# Fitting a nanobody to a helix and its neighboring loops on RusA

How can a binder grip a surface that mixes greasy side chains, charges and exposed backbone? Nonpolar groups favor burial, while polar groups need partners to replace the water they give up. This is the problem at a site on the RusA family crossover junction endodeoxyribonuclease of Cereibacter sphaeroides. Every structure and binding outcome here comes from a prediction model, with nothing measured in an assay.

Target: MERPMQTISFTIPGKPFAWRRARSHGKIRFKDKATEAHEATLQAIALQHFPVPLEGPVKLTVRAVFKIPVSWSKKKAAALFGRPHTQKPDLSNLIKHVEDGLNRIAWVDDGQIAKYGESEKVWGDKDEMIVWVEPQS

Starting nanobody: QVQLVESGGGLVQAGGSLRLSCAASGSISSIYQMGWYRQAPGKQRELVATIISGGITAYADSVKGRFTISRDNAKNTVYLQMNSLKPEDTAVYYCRHVNLGSGSVDSYWGQGTQVTVSS

Here is the predicted structure of the unmutated complex.
């Protein structure tokens, strides 16, 4: 067995990016350049952690951290640290961006995502997303 | 039914360069992913560099900036350009080719080629 049944995790630095619907021009659908760039970054990081895609069911967990703006008061920042982020973008779209980027890298097909773990969107001291992928027996 | 043949290994002084190549032969289907792994005596085999269809690459931290992976899809061949070699790069280097099926991963390994970097 080449890979043990352990959780694989990695961090995507920078402001969490959310899935966006492909735009149409006439009958042609295309991704915007920001989506392509963020997917490429996600894929390059993930490829370091997945020498080959996993087979079988997996559990996906995502934690998105949004930096508390430095322009906000220290009192407001202290009250928000670690607390739920309740503004756009939606957590579901943050997860979908990760799912789309990891397809054929972390798993062969996203139908293998059989479970989501406790995922969240929070305020913190830096922008990042943390991703966990856990093989499920 | 797929055979992978590495070449380009050998003995080189520290600071030198080598170029490894790995060609697939046999009953070849479309290759999704190609990569290089290495194994030093007493250590586990570790990923060195990999490249997927579409050109996204990844490298082990220990080789970033010194090694470059590339592929020639027409020849089903993967290359590893190794520059600024260090004694700690000494290992047997293995190529790996990967096909994706319906929900499955099929991988093939080469026999390995020795790289020895003398100080």
């Amino acid at each position: 067995m080449e890979r043990p049944m352990q959780t694989i995790s990695f961090t995507i630095p920078g402001k969490p990016f959310a899935w966006r619907r492909a735009r149409s021009h006439g009958k042609i659908r295309f991704k915007d350049k920001a989506t392509e760039a963020h997917e490429a970054t996600l894929q390059a990081i993930a490829l370091q952690h997945f020498p080959v895609p996993l087979e079988g069911p997996v559990k996906l967990t995502v934690r998105a951290v949004f930096k508390i703006p430095v322009s906000w008061s220290k009192k407001k920042a202290a009250a928000l640290f670690g607390r739920p982020h309740t503004q756009k973008p939606d957590l579901s779209n943050l997860i979908k961006h990760v799912e789309d980027g990891l397809n054929r890298i972390a798993w062969v097909d996203d139908g293998q995502i059989a479970k989501y773990g406790e995922s969240e969107k929070v305020w913190g001291d830096k922008d990042e997303m943390i991703v966990w992928v856990e093989p499920q027996s | 039914q797929v055979q992978l043949v590495e070449s380009g290994g050998g003995l080189v002084q520290a600071g030198g360069s080598l170029r490894l190549s790995c060609a697939a032969s046999g009953s070849i289907s479309s290759i999704y992913q190609m990569g290089w792994y290495r194994q030093a005596p007493g250590k586990q085999r570790e990923l060195v560099a990999t490249i997927i269809s579409g050109g996204i690459t990844a490298y082990a931290d220990s080789v970033k900036g010194r090694f470059t992976i590339s592929r020639d899809n027409a020849k089903n061949t993967v290359y590893l350009q190794m520059n600024s070699l260090k004694p700690e790069d000494t290992a047997v280097y293995y190529c790996r080719h990967v096909n994706l099926g319906s929900g499955s991963v099929d991988s093939y390994w080469g026999q390995g080629t020795q790289v020895t970097v003398s100080s």

Numbering is sequential along each chain, with no antibody scheme. Mutations always refer to the binder, and the parent is the best design so far.

## Step 1: I52N/V105A

Q: Binder Ile52 in CDR2 packs against target Leu47 and Ile105. Binder Val105 in CDR3 lies against target Pro53 and Glu55, with a backbone hydrogen bond to the latter. What if both lose nonpolar bulk?

A: The variant scores level with the parent, which stays. Asn52 still meets target Leu47, and Ala105 keeps target Pro53 and the hydrogen bond. The lost packing appears dispensable.

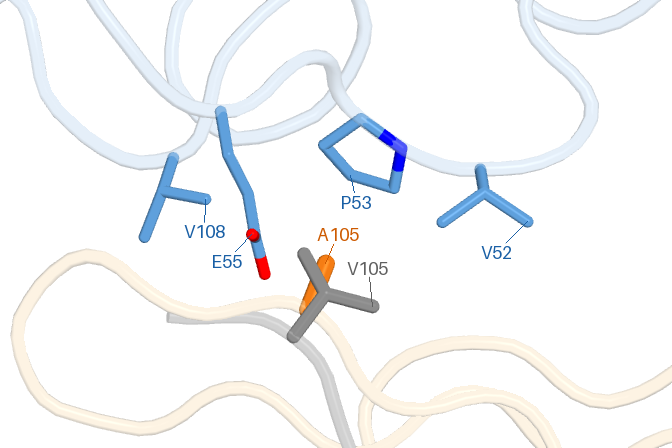
V105A near target Pro53 and Glu55, with the old side chain gray, the new one orange and target residues blue. Only one of the repeated predictions is pictured each time, with dashes for its possible hydrogen bonds; the description keeps to bonds found in a majority of the models.

## Step 2: A58V/G103M/V105N

Q: Binder Ala58 rests on target Leu47 and Gln48, Gly103 grazes target Glu55 and Val108, and Val105 covers target Pro53. What follows from enlarging the first two and making the third polar?

A: The combination is computed to be strongly unfavorable, with no reliable pose. Crowding at the helix or an amide against proline might contribute, but neither is isolated.

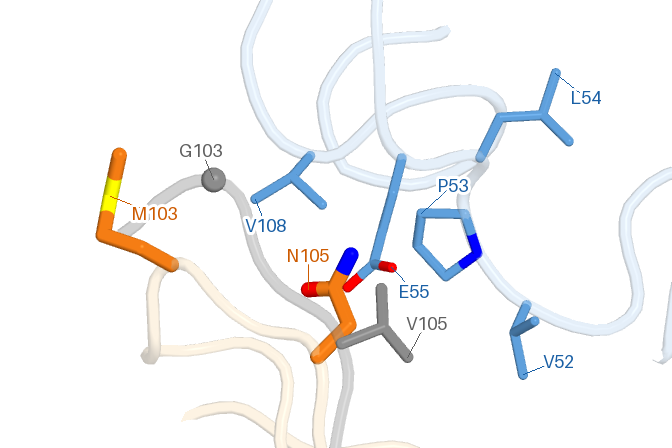
V105N and G103M laid onto the parent's pose near target Pro53, Glu55 and Val108.

## Step 3: I52N/L100W

Q: Binder Leu100 in CDR3 sits against target Pro53 and Arg104. How does tryptophan fare there, alongside asparagine in place of the Ile52 that touches target Leu47 and Ile105?

A: It scores far below the parent, and the model cannot place the binder confidently. Since step 1 tolerated Asn52, suspicion falls on the indole, which may not match the space leucine fills.

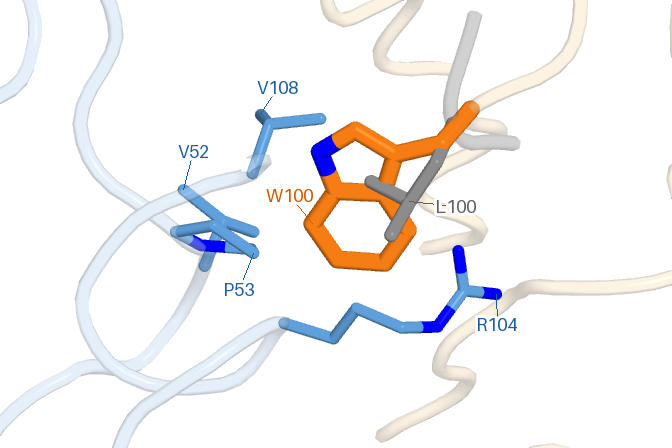
L100W laid onto the parent's pose near target Pro53 and Arg104.

## Step 4: Q33K/R96E/L100I/G101D

Q: Binder Gln33 in CDR1 hydrogen-bonds to the backbone of target Pro51. In CDR3, Arg96 meets target Val52, Leu100 meets target Pro53 and Arg104, and Gly101 skims target Val108. What do new charges and a shifted branch do?

A: The result is computed to be highly unfavorable, and the pose is uncertain. Acids near nonpolar valines could be costly to bury, though any of the mutations may be responsible.

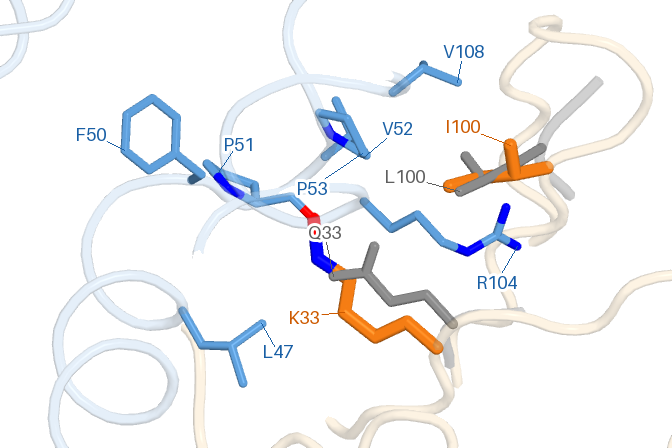
Q33K and L100I with target Pro51, Pro53 and Arg104.

## Step 5: Y32N/Q33R/I52N/V105A

Q: Binder Tyr32 leans on target Arg104 and bonds to its backbone, while Gln33 bonds to target Pro51. What happens when both change along with the pair from step 1?

A: This design scores above the parent and replaces it. Asn32 has no lasting contact, but Arg33 lies against target Leu47 and Pro53 and hydrogen-bonds to the backbone of target Phe50, Pro51, Arg104 and Ile105. Its guanidinium can donate to several carbonyls at once, a plausible source of the gain. The other pair was neutral earlier, but Y32N may share the credit.

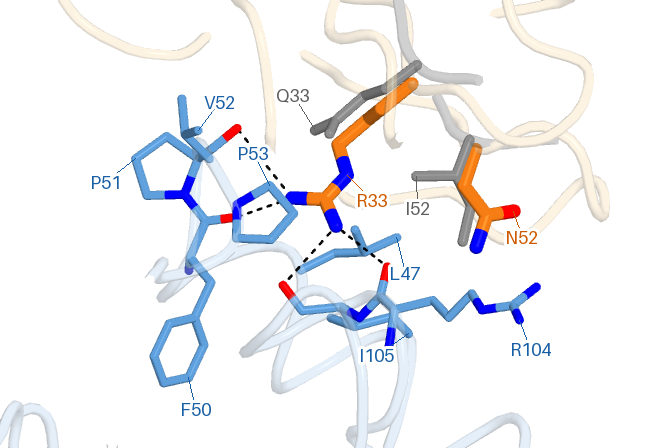
Q33R and I52N with target Leu47, Phe50, Pro51, Arg104 and Ile105.

## Step 6: R33F/T50V/A105W/S107Y

Q: Binder Arg33 bonds to the target's loop backbone, Thr50 touches target Leu47, Ala105 sits on target Pro53, and Ser107 brushes target Val52. How does a more hydrophobic set compare?

A: It falls far below the parent. The pose shifts: Phe33 moves onto target Gln43, Ala44 and Leu47, Val50 loses contact, and Trp105 and Tyr107 meet target Pro53. The new packing apparently cannot make up for the lost hydrogen bonds.

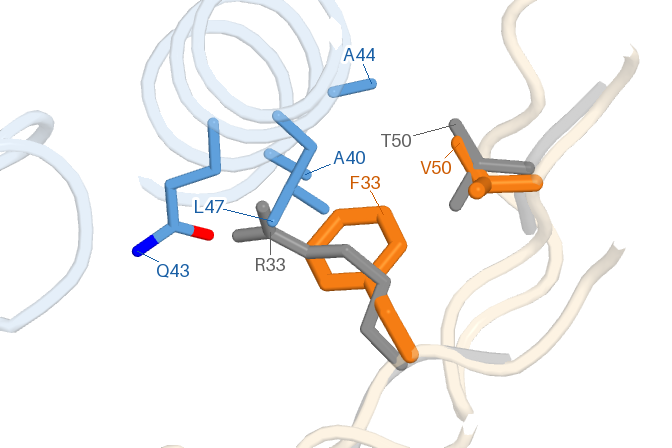
R33F and T50V near target Gln43, Ala44 and Leu47, with the old binder laid onto the new pose.

## Step 7: T57E/S104T

Q: Binder Thr57 only grazes target Ala44 and Leu47, and Ser104 is similarly marginal beside target Glu55 and Val108. Do such positions matter?

A: The pair is computed to be favorable and joins the parent. Glu57 and Thr104 remain at the fringe, so the contacts do not explain the gain.

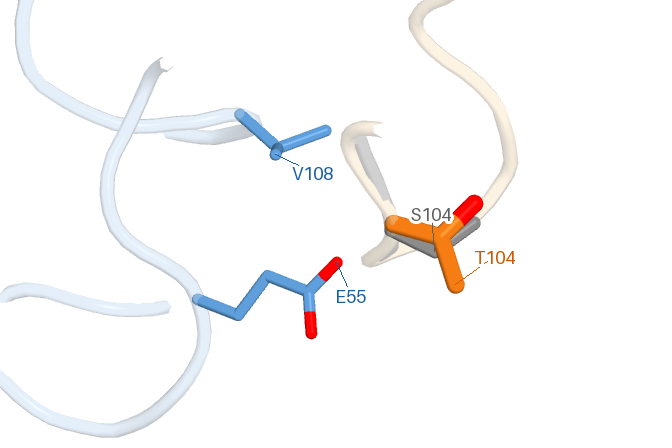
S104T beside target Glu55 and Val108.

## Step 8: E57T/T104S/A105V/S107N

Q: Binder Glu57 and Thr104 skim the target, Ala105 holds target Pro53 and Glu55, and Ser107 brushes target Val52. What if the first three revert and the last becomes asparagine?

A: The variant scores far below the parent. Asn107 packs against target Val52, and Val105 touches target Pro53 and Glu55 without the backbone hydrogen bond. That loss may matter, though valine made the bond in the starting design, and step 7 is undone too.

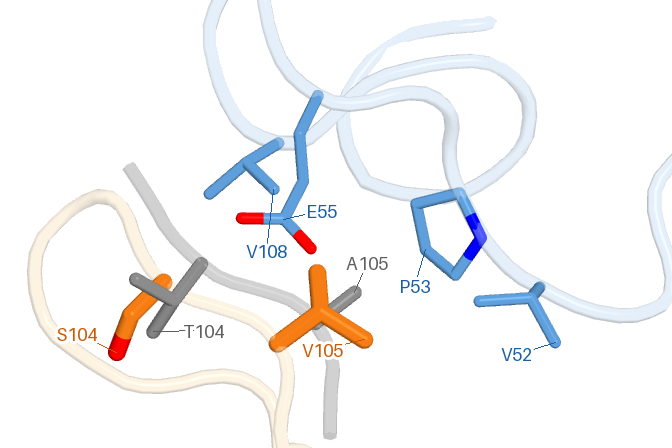
A105V and T104S near target Pro53, Glu55 and Val108.

## Step 9: Y59L/L100R/T104P

Q: Binder Tyr59 makes a backbone hydrogen bond to target Gln48, Leu100 lies on target Pro53 and Arg104, and Thr104 is peripheral. What do leucine, arginine and proline bring?

A: Together they are computed to be very unfavorable, leaving no dependable pose. Arg100 could repel target Arg104, and proline could distort CDR3. Every replacement of Leu100 so far accompanies a lost pose, which suggests a preference for leucine's shape.

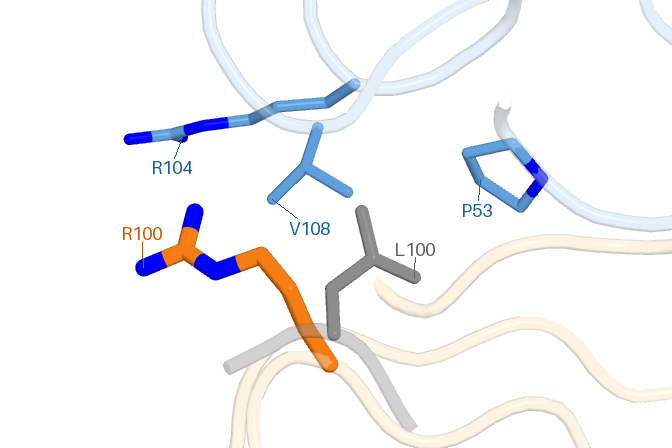
L100R laid onto the parent's pose near target Pro53 and Arg104.

## Step 10: G103Y/S107A

Q: Binder Gly103 lightly touches target Glu55 and Val108, as Ser107 does target Val52. What comes of adding a ring and removing a hydroxyl?

A: The design ties with the parent and is not kept. Tyr103 reaches target Asp109 and Gln112, while Ala107 stays marginal. There seems to be room at this edge, but filling it brings no evident benefit.

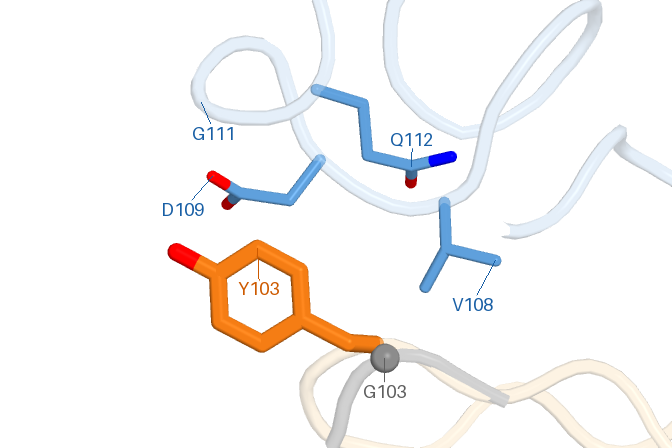
G103Y with target Val108, Asp109 and Gln112.

## Step 11: I31L/R33E/G101D/G103L

Q: Binder Ile31 packs against target Arg104, Arg33 bonds to the target's loops, and Gly101 and Gly103 skim target Val108. How are two acids and two leucines received?

A: The variant scores far below the parent and has no trustworthy pose. Glutamate cannot donate hydrogen bonds to carbonyls, making R33E a likely culprit, although G101D also appeared in step 4.

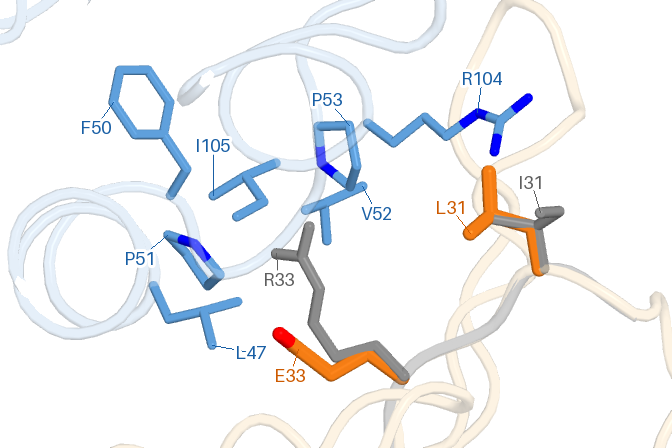
R33E and I31L laid onto the parent's pose near target Phe50, Pro51, Arg104 and Ile105.

## Step 12: N99Q/T104S/D106E

Q: Binder Asn99 has no stable contact, Thr104 grazes target Glu55 and Val108, and Asp106 sits near the like charge of target Glu55. What do conservative swaps do?

A: They are computed to be favorable, giving a new parent. Gln99 and Glu106 have no steady contact, and Ser104 stays peripheral. Elsewhere, binder Asn32 bonds to the backbone of target Arg104, Asn52 regains target Leu47, and Leu100 trades target Pro53 for Val108. Eased repulsion may help, but step 8 also lost that charge pairing and fared badly.

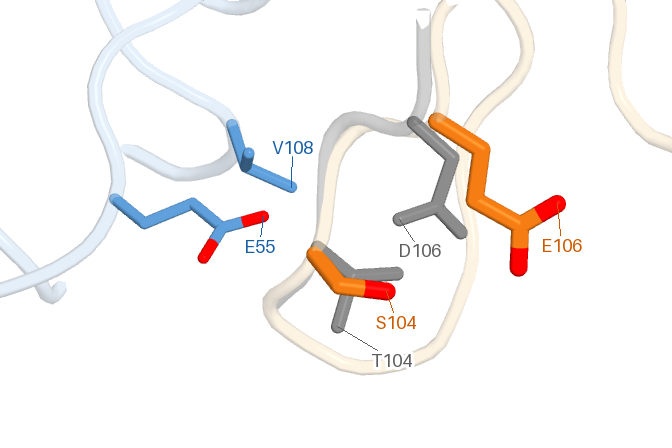
T104S and D106E near target Glu55 and Val108.

## Step 13: R33Y/S104G

Q: Binder Arg33 now bonds to the backbone of target Phe50, Pro51 and Ile105, and Ser104 skims target Glu55 and Val108. What happens with tyrosine and glycine?

A: The pair scores far below the parent, in a different pose. Tyr33 lies against target Leu47 and Gln48, and Gly104 grazes target Arg104. A lone hydroxyl probably cannot bridge the loops as guanidinium does.

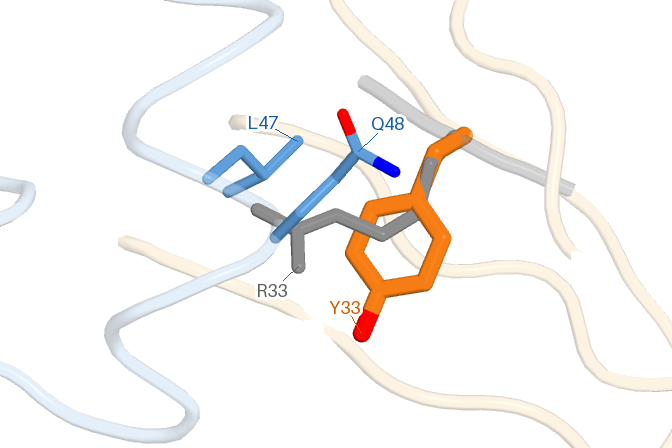
R33Y near target Leu47 and Gln48, with the old binder laid onto the new pose.

## Step 14: S30D/I56L

Q: Binder Ser30 brushes target Arg104, while Ile56 covers target Ala40, Gln43, Ala44 and Leu47 along the helix. How do an acid and an isomer compare?

A: They are computed to be unfavorable. Asp30 finds no partner, and Leu56 touches the same helix residues. Binder Asn32 loses its bond to target Arg104 and Arg33 its bond to target Pro51, hinting at a small disturbance that either mutation could cause.

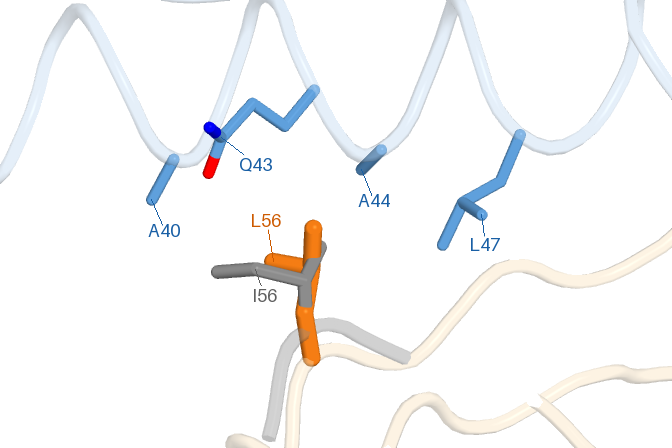
I56L against target Ala40, Gln43, Ala44 and Leu47.

## Step 15: N32E/R33S/S107K

Q: Binder Asn32 bonds to the backbone of target Arg104, Arg33 spans the target's loops, and Ser107 brushes target Val52. What does redistributing the charges do?

A: The variant scores far below the parent. Glu32 forms a salt bridge with target Arg104 and Lys107 meets target Val52, but Ser33 loses contact. The salt bridge seemingly cannot replace arginine's network.

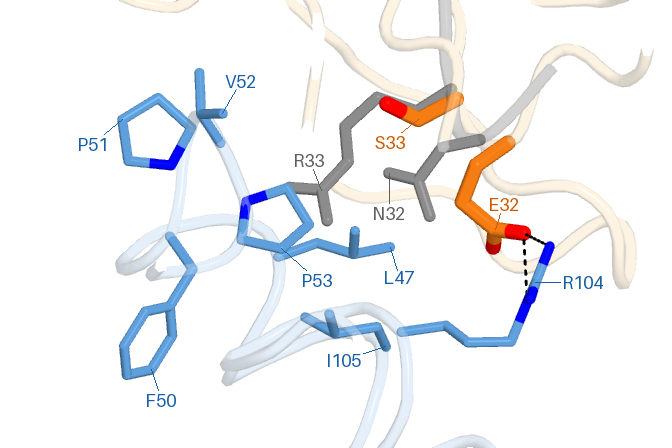
R33S and N32E with target Phe50, Pro51, Arg104 and Ile105.

## What this target wants

The best design comes from step 12 and carries Y32N/Q33R/I52N/T57E/N99Q/V105A/D106E. It scores far above the start, with a confidently predicted interface.

Final nanobody: QVQLVESGGGLVQAGGSLRLSCAASGSISSINRMGWYRQAPGKQRELVATINSGGIEAYADSVKGRFTISRDNAKNTVYLQMNSLKPEDTAVYYCRHVQLGSGSAESYWGQGTQVTVSS

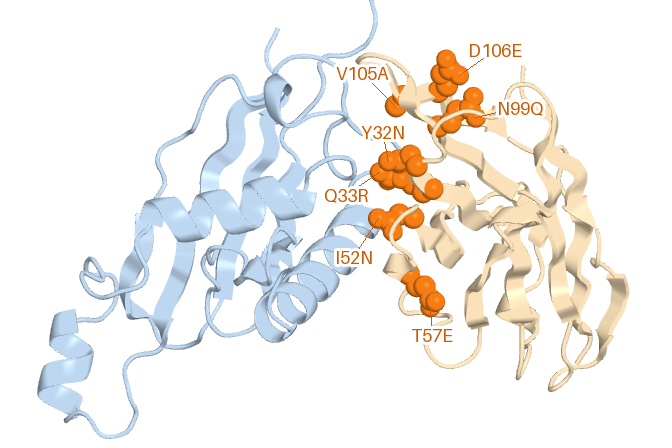
The final complex, with the target pale blue, the binder pale orange and side chains that differ from the start as orange spheres.

The predictions favor arginine at binder position 33, packing against target Leu47 and Pro53 while donating hydrogen bonds to the loop backbone. Every variant that replaces it scores far lower, though none changes it alone. Next to it, binder Asn32 bonds to the backbone of target Arg104.

On the helix, the favored arrangement surrounds target Leu47 with compact side chains: binder Thr50, Asn52, Ile56 and Ala58. Binder framework Leu47 meets target Gln48. In CDR3, the predictions favor nonpolar groups of modest size, with Val98 on target Val52, Leu100 on target Arg104 and Val108, and Ala105 on target Pro53, its backbone bonded to target Glu55.

The computed outcomes argue against replacing binder Arg33 or Leu100, and less clearly against an acid at binder position 101. They also warn against trading backbone hydrogen bonds for aromatic bulk or a salt bridge.